Biochemist: The target is integration host factor subunit alpha, from Pseudomonadota: MSKVENITRQKLYDLVFQELGLSKISCSAFVDTLFDSLIANLKKDKKVKIALFGTFSKKNKKSRVGRNPKTKEEKTISSRNVVTFKASKLLIKKINRFNA

The starting minibinder is: SDEEIARAFREDNSPIIPVFERFGRETGLSPNRVFAAFGSATARLLREILEENPGLSPREAARAWFERALNQ

This is the structural model for those sequences.
């Protein structure tokens, strides 16, 4: 059965702990610092490439007008920045080989 | 805005998680497997850094990890 499991920050702490065997406090400190650094670099418009995995980047989504289909009222949806991700070819191959 | 990005990254769920969920929906790839691959890639690089520089604090290791990631 294909389901999306709950993906959480705690799960990432656990994965890093399983791989390295460091203390849970050290693993959580590393992960938290990693996310803070990711935010800081994306705010500076730098792309963050993780070898053999993929690239995170910031994308500015333009303002647009949306219409509520129930009320027919138009609303302006403001410009916003979002995080995007582009997977490496190797990651895609690995995922396709181990289909979930 | 930058505040919207910071808010996304400060949620209890990792800011990476919504990106992986969206990526999985758009591509049909398993988001859980993408997330597990991210955790494994992250841990392997951290292990390499600690083997090369034993005794780094978690903050120092994260900075070194990012410098390596940014220079790839």
């Amino acid at each position: 059965m294909s389901k999306v499991e709950n993906i959480t920050r705690q799960k990432l702490y656990d994965l890093v702990f399983q791989e390295l065997g460091l203390s849970k406090i050290s693993c959580s400190a590393f992960v938290d610092t990693l996310f803070d650094s990711l935010i800081a670099n994306l705010k500076k418009d730098k792309k963050v490439k993780i070898a053999l995995f993929g690239t995170f980047s910031k994308k500015n989504k333009k303002s647009r007008v949306g219409r509520n289909p129930k009320t027919k009222e138009e609303k302006t949806i403001s410009s916003r920045n979002v995080v995007t991700f582009k997977a490496s070819k190797l990651l895609i191959k690995k995922i396709n080989r181990f289909n979930a | 805005s930058d505040e919207e990005i910071a808010r996304a990254f400060r949620e209890d769920n990792s800011p990476i998680i919504p990106v992986f969920e969206r990526f999985g929906r758009e591509t049909g790839l398993s988001p859980n497997r993408v997330f597990a691959a991210f955790g494994s890639a992250t841990a392997r690089l951290l292990r390499e850094i600690l083997e090369e520089n034993p005794g780094l604090s978690p903050r120092e290791a994260a900075r070194a990890w990012f410098e390596r990631a940014l220079n790839q």

All structures and outcomes here are computed, and none has been measured experimentally.

Take valine in place of the binder's Ala6, which grazes target Ile39 and Lys43 from helix 1. I need at least the starting design's affinity. Is this mutant predicted to clear that bar?

Structural biologist: Yes, and to surpass it, so it becomes the reference. Valine grazes the same residues, while the binder's N-terminus gains hydrogen bonds to target Asn81. A small shift in seating may explain the gain.

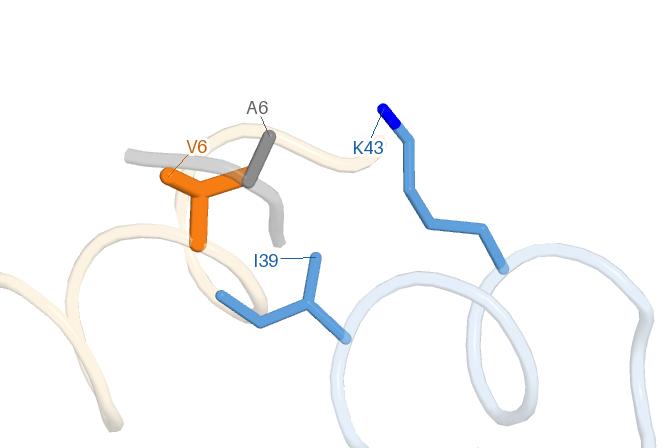
Valine in place of Ala6 near target Ile39 and Lys43, with the old side chain gray, the new one orange and target residues blue. Each close-up shows one of several predicted models, with close polar atoms joined by dashes; the discussion ignores those that don't recur across predictions.

Biochemist: Consider aspartate in place of Ala41, tyrosine in place of Arg59 and leucine in place of Ala62. Ala41 skims target Ile50, Ala51 and Phe53; the other two meet target Thr33, with Ala62 also on Phe30. Help or hurt?

Structural biologist: Hurt badly, in the prediction. No reliable pose emerges. Charge beside a nonpolar patch or crowding around Thr33 could be responsible, but the mutations can't be separated.

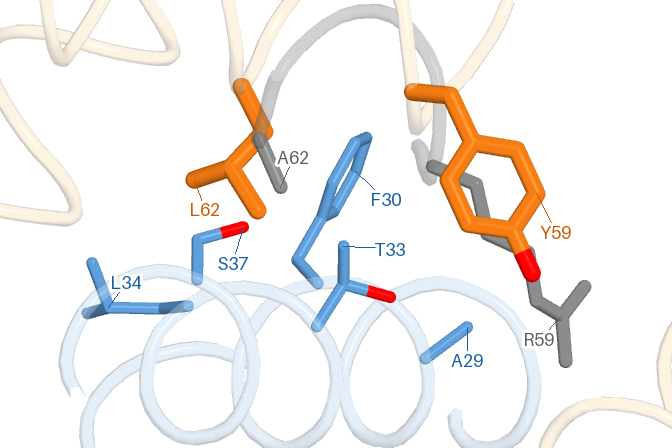
Leucine in place of Ala62 and tyrosine in place of Arg59, with target Phe30, Thr33 and Leu34.

Biochemist: Leu46, in helix 3, rests on target Leu20 and Phe30. Would serine in its place bind less well?

Structural biologist: Yes, the model says less well. Serine reaches both residues, but the binder's Thr42 loses Phe30 and its Arg47 loses Leu20. A small polar group may support this patch poorly in this design.

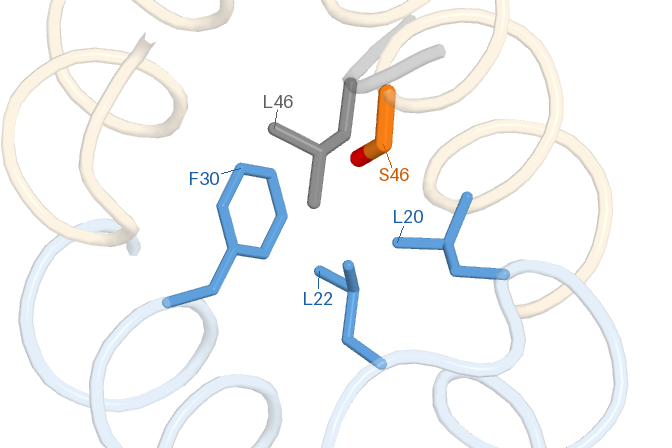
Serine in place of Leu46, with target Leu20, Leu22 and Phe30.

Biochemist: Describe binding with glutamate in place of Asn32, alanine in place of Gly39 and isoleucine in place of Ala43. Asn32 brushes the target's N-terminal stretch, Gly39 brushes its Leu12 and Val16, and Ala43 meets its Glu19 and Leu20.

Structural biologist: Predicted binding is tighter, making this the reference. Glu32 lies against target Ile7, Ala39 grazes Leu12 and Leu15, and Ile43 extends its contacts to Leu15 and Val16. Fuller coverage of that nonpolar helix face is plausible, though no mutation can take sole credit.

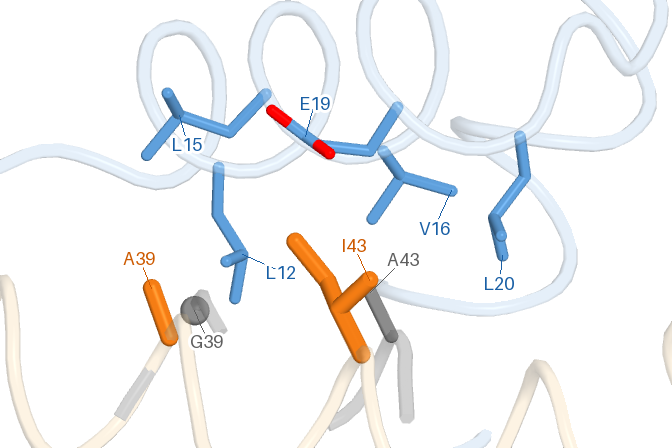
Isoleucine in place of Ala43 and alanine in place of Gly39, with target Leu12, Leu15, Val16, Glu19 and Leu20.

Biochemist: Phe9, in helix 1, nestles among target Leu38, Ile39, Leu42, Phe56 and Val83. Does valine in its place at least match the reference?

Structural biologist: No, it is predicted to fall short. Valine only brushes Ile39. The binder's Ile16 takes up Leu38 and Phe56, but apparently cannot replace the ring in this hydrophobic pocket.

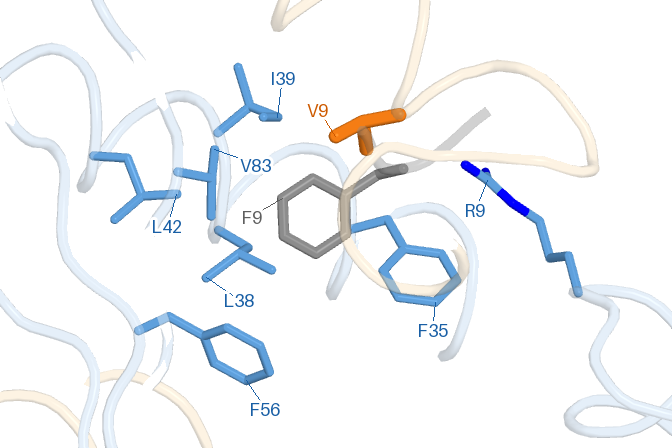
Valine in place of Phe9, with target Leu38, Ile39, Leu42, Phe56 and Val83.

Biochemist: Would methionine in place of Phe66 help or hurt? That ring, in helix 4, contacts target Leu34, Ser37, Leu38 and Val48.

Structural biologist: Help, by the prediction, and this becomes the reference. Methionine trades Leu34 for Asn41 and keeps the rest. Its flexible chain may fit this partly polar site better than a rigid ring.

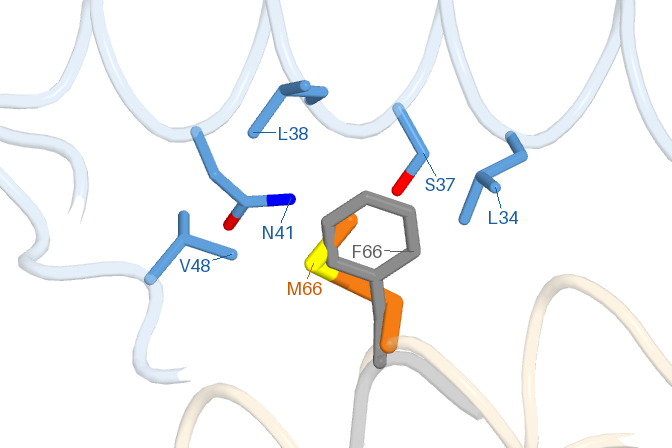
Methionine in place of Phe66, with target Leu34, Ser37, Leu38, Asn41 and Val48.

Biochemist: On this reference, Leu46 still sits on target Leu20 and Phe30. Would serine in its place bind less well here?

Structural biologist: No, about as well in the model, so the reference stays. Serine now contacts target Ile95, on a different patch. The earlier penalty seems to depend on the surrounding sequence or pose.

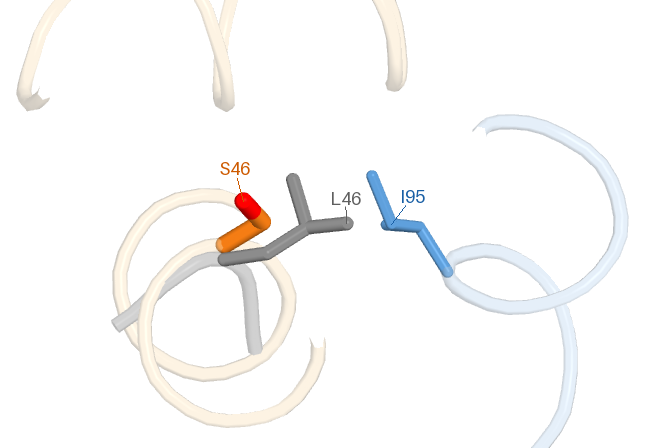
Serine in place of Leu46 near target Ile95, with the old binder laid onto the new pose.

Biochemist: Describe binding with arginine in place of Ile17. That loop residue makes a backbone hydrogen bond with target Ile7 and touches Ile7, Thr8, Arg9 and Phe35.

Structural biologist: Predicted binding is much like the reference's, so we keep isoleucine. The pose shifts, and arginine retains only packing against Ile7. The contacts don't explain why those losses cost so little.

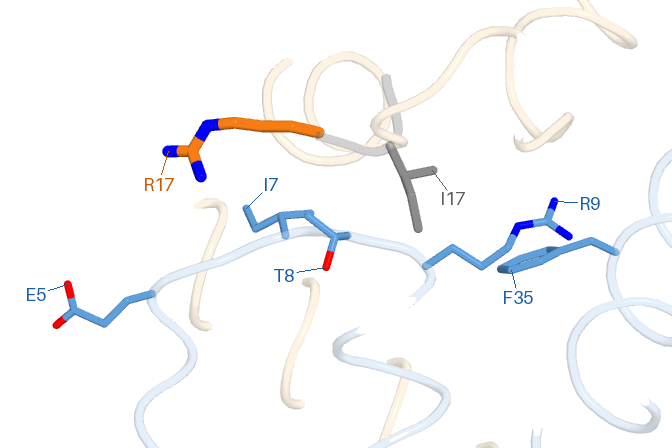
Arginine in place of Ile17, with target Ile7, Thr8, Arg9 and Phe35.

Biochemist: Take valine in place of Arg33, which lies on target Phe98, and phenylalanine in place of Ala39, which grazes target Leu12 and Leu15. Does that meet the reference's standard?

Structural biologist: No, it is predicted to fall far short. Val33 has no stable contact, Phe39 presses on both leucines, and the binder's N-terminus loses its bonds to target Lys58 and Asn81. The ring may wedge the partners apart, though it isn't tested alone.

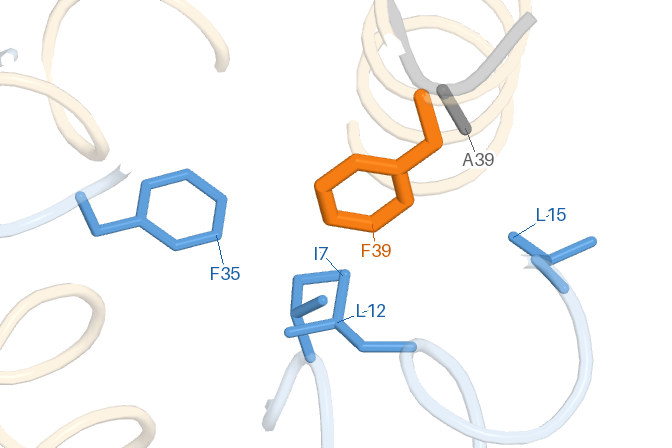
Phenylalanine in place of Ala39, with target Ile7, Leu12, Leu15 and Phe35.

Biochemist: Would glutamate in place of Arg22, plus glycine in place of Glu32, help or hurt? Arg22 hydrogen-bonds to the backbone of target Val83, and Glu32 touches target Lys3 and Ile7.

Structural biologist: Neither, really, as modelled, and the reference stands. Glu22 has no lasting contact and Gly32 just skims Ile7, suggesting that the original contacts contribute little.

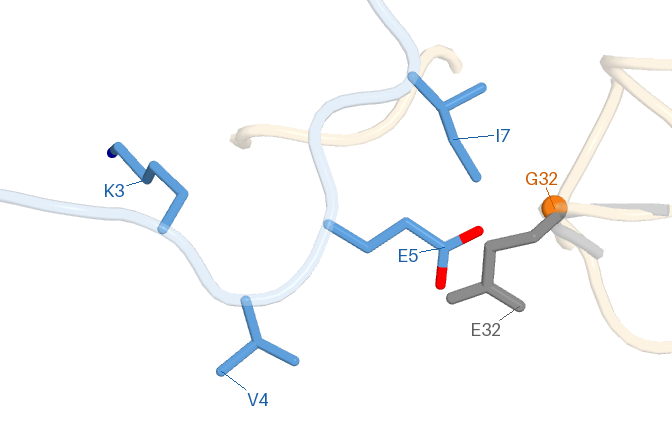
Glycine in place of Glu32, with target Lys3, Val4, Glu5 and Ile7.

Biochemist: Consider tryptophan in place of Ser1, glycine in place of Ile17 and tryptophan in place of Leu46. Their respective partners are the target's Asn81 backbone, its Ile7 region, and its Leu20 and Phe30. Would this bind less well?

Structural biologist: Yes, far less well, in a different predicted pose. Trp1 lands on target Leu91 and Lys94, Gly17 disengages, and Trp46 meets Phe53, Phe85, Leu91 and Ile95. Added bulk and a looser loop may together disfavor the original arrangement.

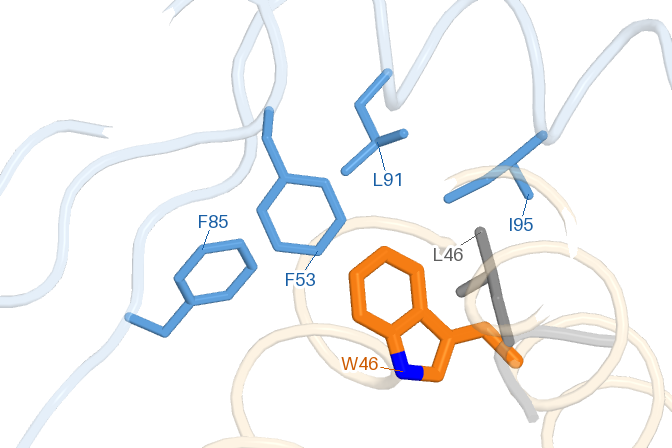
Tryptophan in place of Leu46 near target Phe53, Phe85, Leu91 and Ile95, with the old binder laid onto the new pose.

Biochemist: Describe binding with just glycine in place of Ser1, whose backbone bonds to that of target Asn81.

Structural biologist: It is predicted to bind as the reference does, so serine stays. Glycine keeps that hydrogen bond, which needs no side chain.

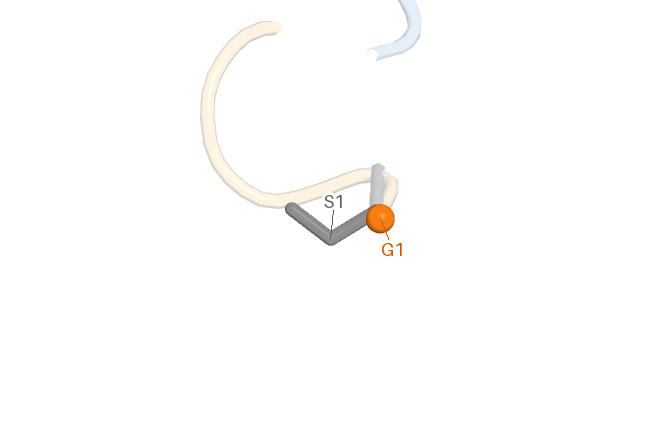
Glycine in place of Ser1, with no target residue close enough to be drawn.

Biochemist: The binder's Phe35 leans on target Ile7, Lys11 and Leu12. Is asparagine in its place at least as good?

Structural biologist: No, predicted binding falls short. Asparagine hydrogen-bonds to target Asn6 and the Ile7 backbone, but the binder's Ile17 loses its own bond there. The new polar contacts probably don't repay the lost hydrophobic packing.

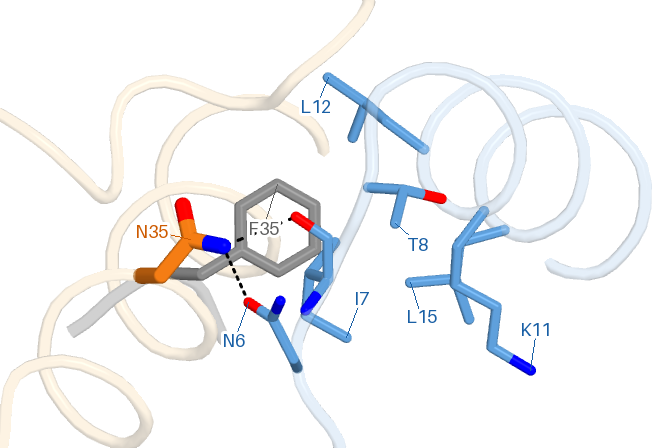
Asparagine in place of the binder's Phe35, with target Asn6, Ile7, Lys11 and Leu12.

Biochemist: Would isoleucine in place of Val34, which sits against target Phe53, help or hurt?

Structural biologist: Neither, in the model, and the reference is unchanged. Isoleucine also rests on Phe53, and its extra carbon finds no new partner.

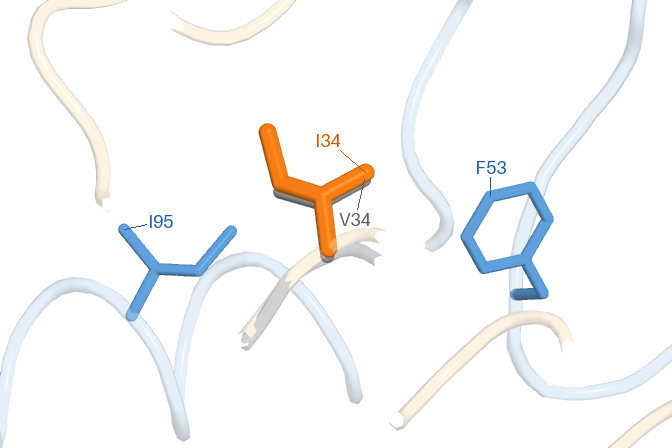
Isoleucine in place of Val34, with target Phe53 and Ile95.

Biochemist: Take phenylalanine in place of Val6, alanine in place of Arg44 and methionine in place of Leu46. Val6 grazes target Ile39 and Lys43, Arg44 touches Leu52, and Leu46 covers Leu20 and Phe30. Would this bind less well?

Structural biologist: Yes, that is the prediction. Met46 keeps its partners, Ala44 loses contact, and Phe6 moves onto target Asn81 and Val82. The binder's Ser1 and Asp2 lose their bonds to Asn81 and Lys58, so the ring may displace the N-terminus, though the blame could be shared.

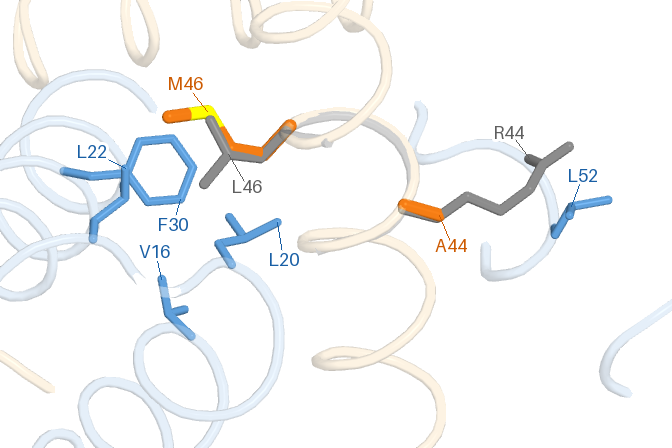
Methionine in place of Leu46 and alanine in place of Arg44, with target Leu20, Phe30 and Leu52.

Biochemist: Describe binding with aspartate in place of Glu32, serine in place of Ile43 and valine in place of Ala62. Glu32 touches target Lys3 and Ile7, Ile43 spans Leu15, Val16, Glu19 and Leu20, and Ala62 meets Phe30 and Thr33.

Structural biologist: Predicted binding is weaker. Asp32 only grazes target Ile7 and Lys11, Ser43 loses Leu15 and Val16, and Val62 adds Leu34. Since position 32 tolerates glycine, I suspect lost coverage at 43 or crowding at 62.

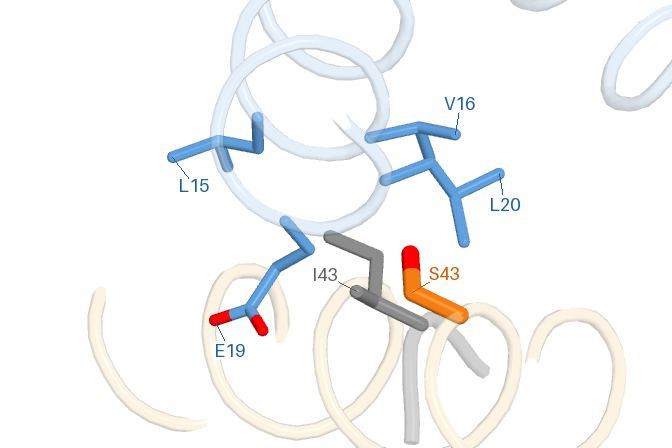
Serine in place of Ile43, with target Leu15, Val16, Glu19 and Leu20.

Biochemist: Consider glutamate in place of Asp2, histidine in place of Phe38 and isoleucine in place of Ala61. Asp2 engages target Lys43, Lys58 and Asn81; Phe38 sits among target Phe35, Ile50, Phe53 and Phe56; Ala61 skims target Phe30. Does this reach the reference's level?

Structural biologist: No, it is predicted to fall far below, with a shifted pose. Glu2 disengages, His38 keeps only Phe53, and Ile61 rests on Phe30. Polar histidine probably suits that aromatic pocket poorly, but its effect isn't isolated.

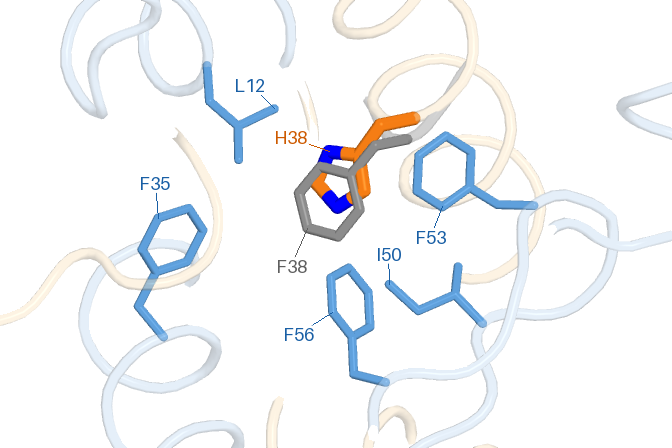
Histidine in place of Phe38, with target Phe35, Ile50, Phe53 and Phe56.

Biochemist: Would asparagine in place of Arg33, which lies on target Phe98, help or hurt?

Structural biologist: Neither, by the prediction, so arginine stays. Asparagine makes no stable contact, suggesting Phe98 is dispensable. That points toward Phe39 in the earlier pair, although valine at 33 could have its own cost.

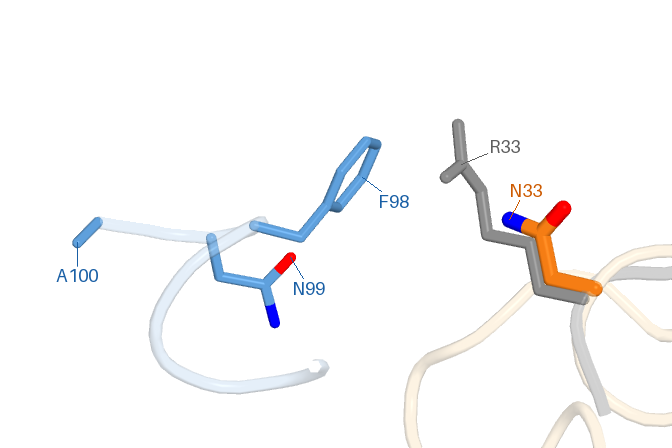
Asparagine in place of Arg33, with target Phe98, Asn99 and Ala100.

Biochemist: Take aspartate in place of Asn13, a loop residue with no stable target contact, and leucine in place of Val34, which touches target Phe53. Would this bind less well?

Structural biologist: No, it is predicted to bind better and becomes the reference. Asp13 stays off the target, while Leu34 reaches Phe85 as well as Phe53, and the binder's Thr27 gains target Phe85 and Ile95. Leucine's more distant branch may reach where isoleucine doesn't, though aspartate could contribute indirectly.

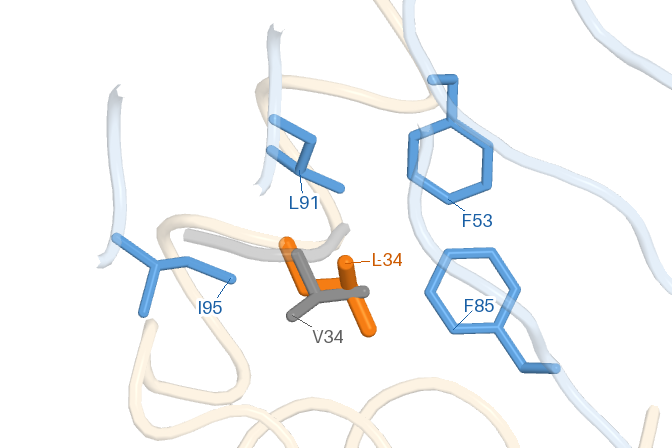
Leucine in place of Val34, with target Phe53, Phe85, Leu91 and Ile95.

Biochemist: Which design is best overall?

Structural biologist: That one, carrying Val6, Asp13, Glu32, Leu34, Ala39, Ile43 and Met66. Its interface is confidently modelled, and its predicted binding is far better than the starting design's: SDEEIVRAFREDDSPIIPVFERFGRETGLSPERLFAAFASATIRLLREILEENPGLSPREAARAWMERALNQ

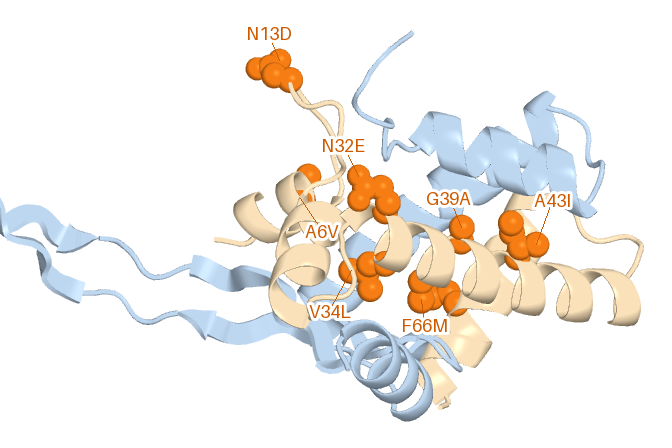
The final complex, with the target pale blue, the binder pale orange and side chains that differ from the start as orange spheres.

Biochemist: What does this target want from a binder?

Structural biologist: The predictions favor well-fitted hydrophobic side chains. Single mutations support the binder's Phe9 in the pocket around target Leu38, Leu42 and Phe56, its Phe35 against Ile7 and Leu12, and flexible Met66 beside Ser37 and Val48. Combined mutations suggest keeping Phe38 in the target's aromatic pocket, Ile43 along Leu15 to Leu20, and leucine at 34 against Phe53 and Phe85.

Small residues look safer at binder positions 6, 39 and 62, and weaker mutants often lose the N-terminal bonds to target Lys58 and Asn81. Positions 1, 17, 22, 32 and 33 tolerate some changes, while 46 depends on context. The predictions argue against shrinking the aromatic anchors, making them polar, or adding bulk where the helices already sit close.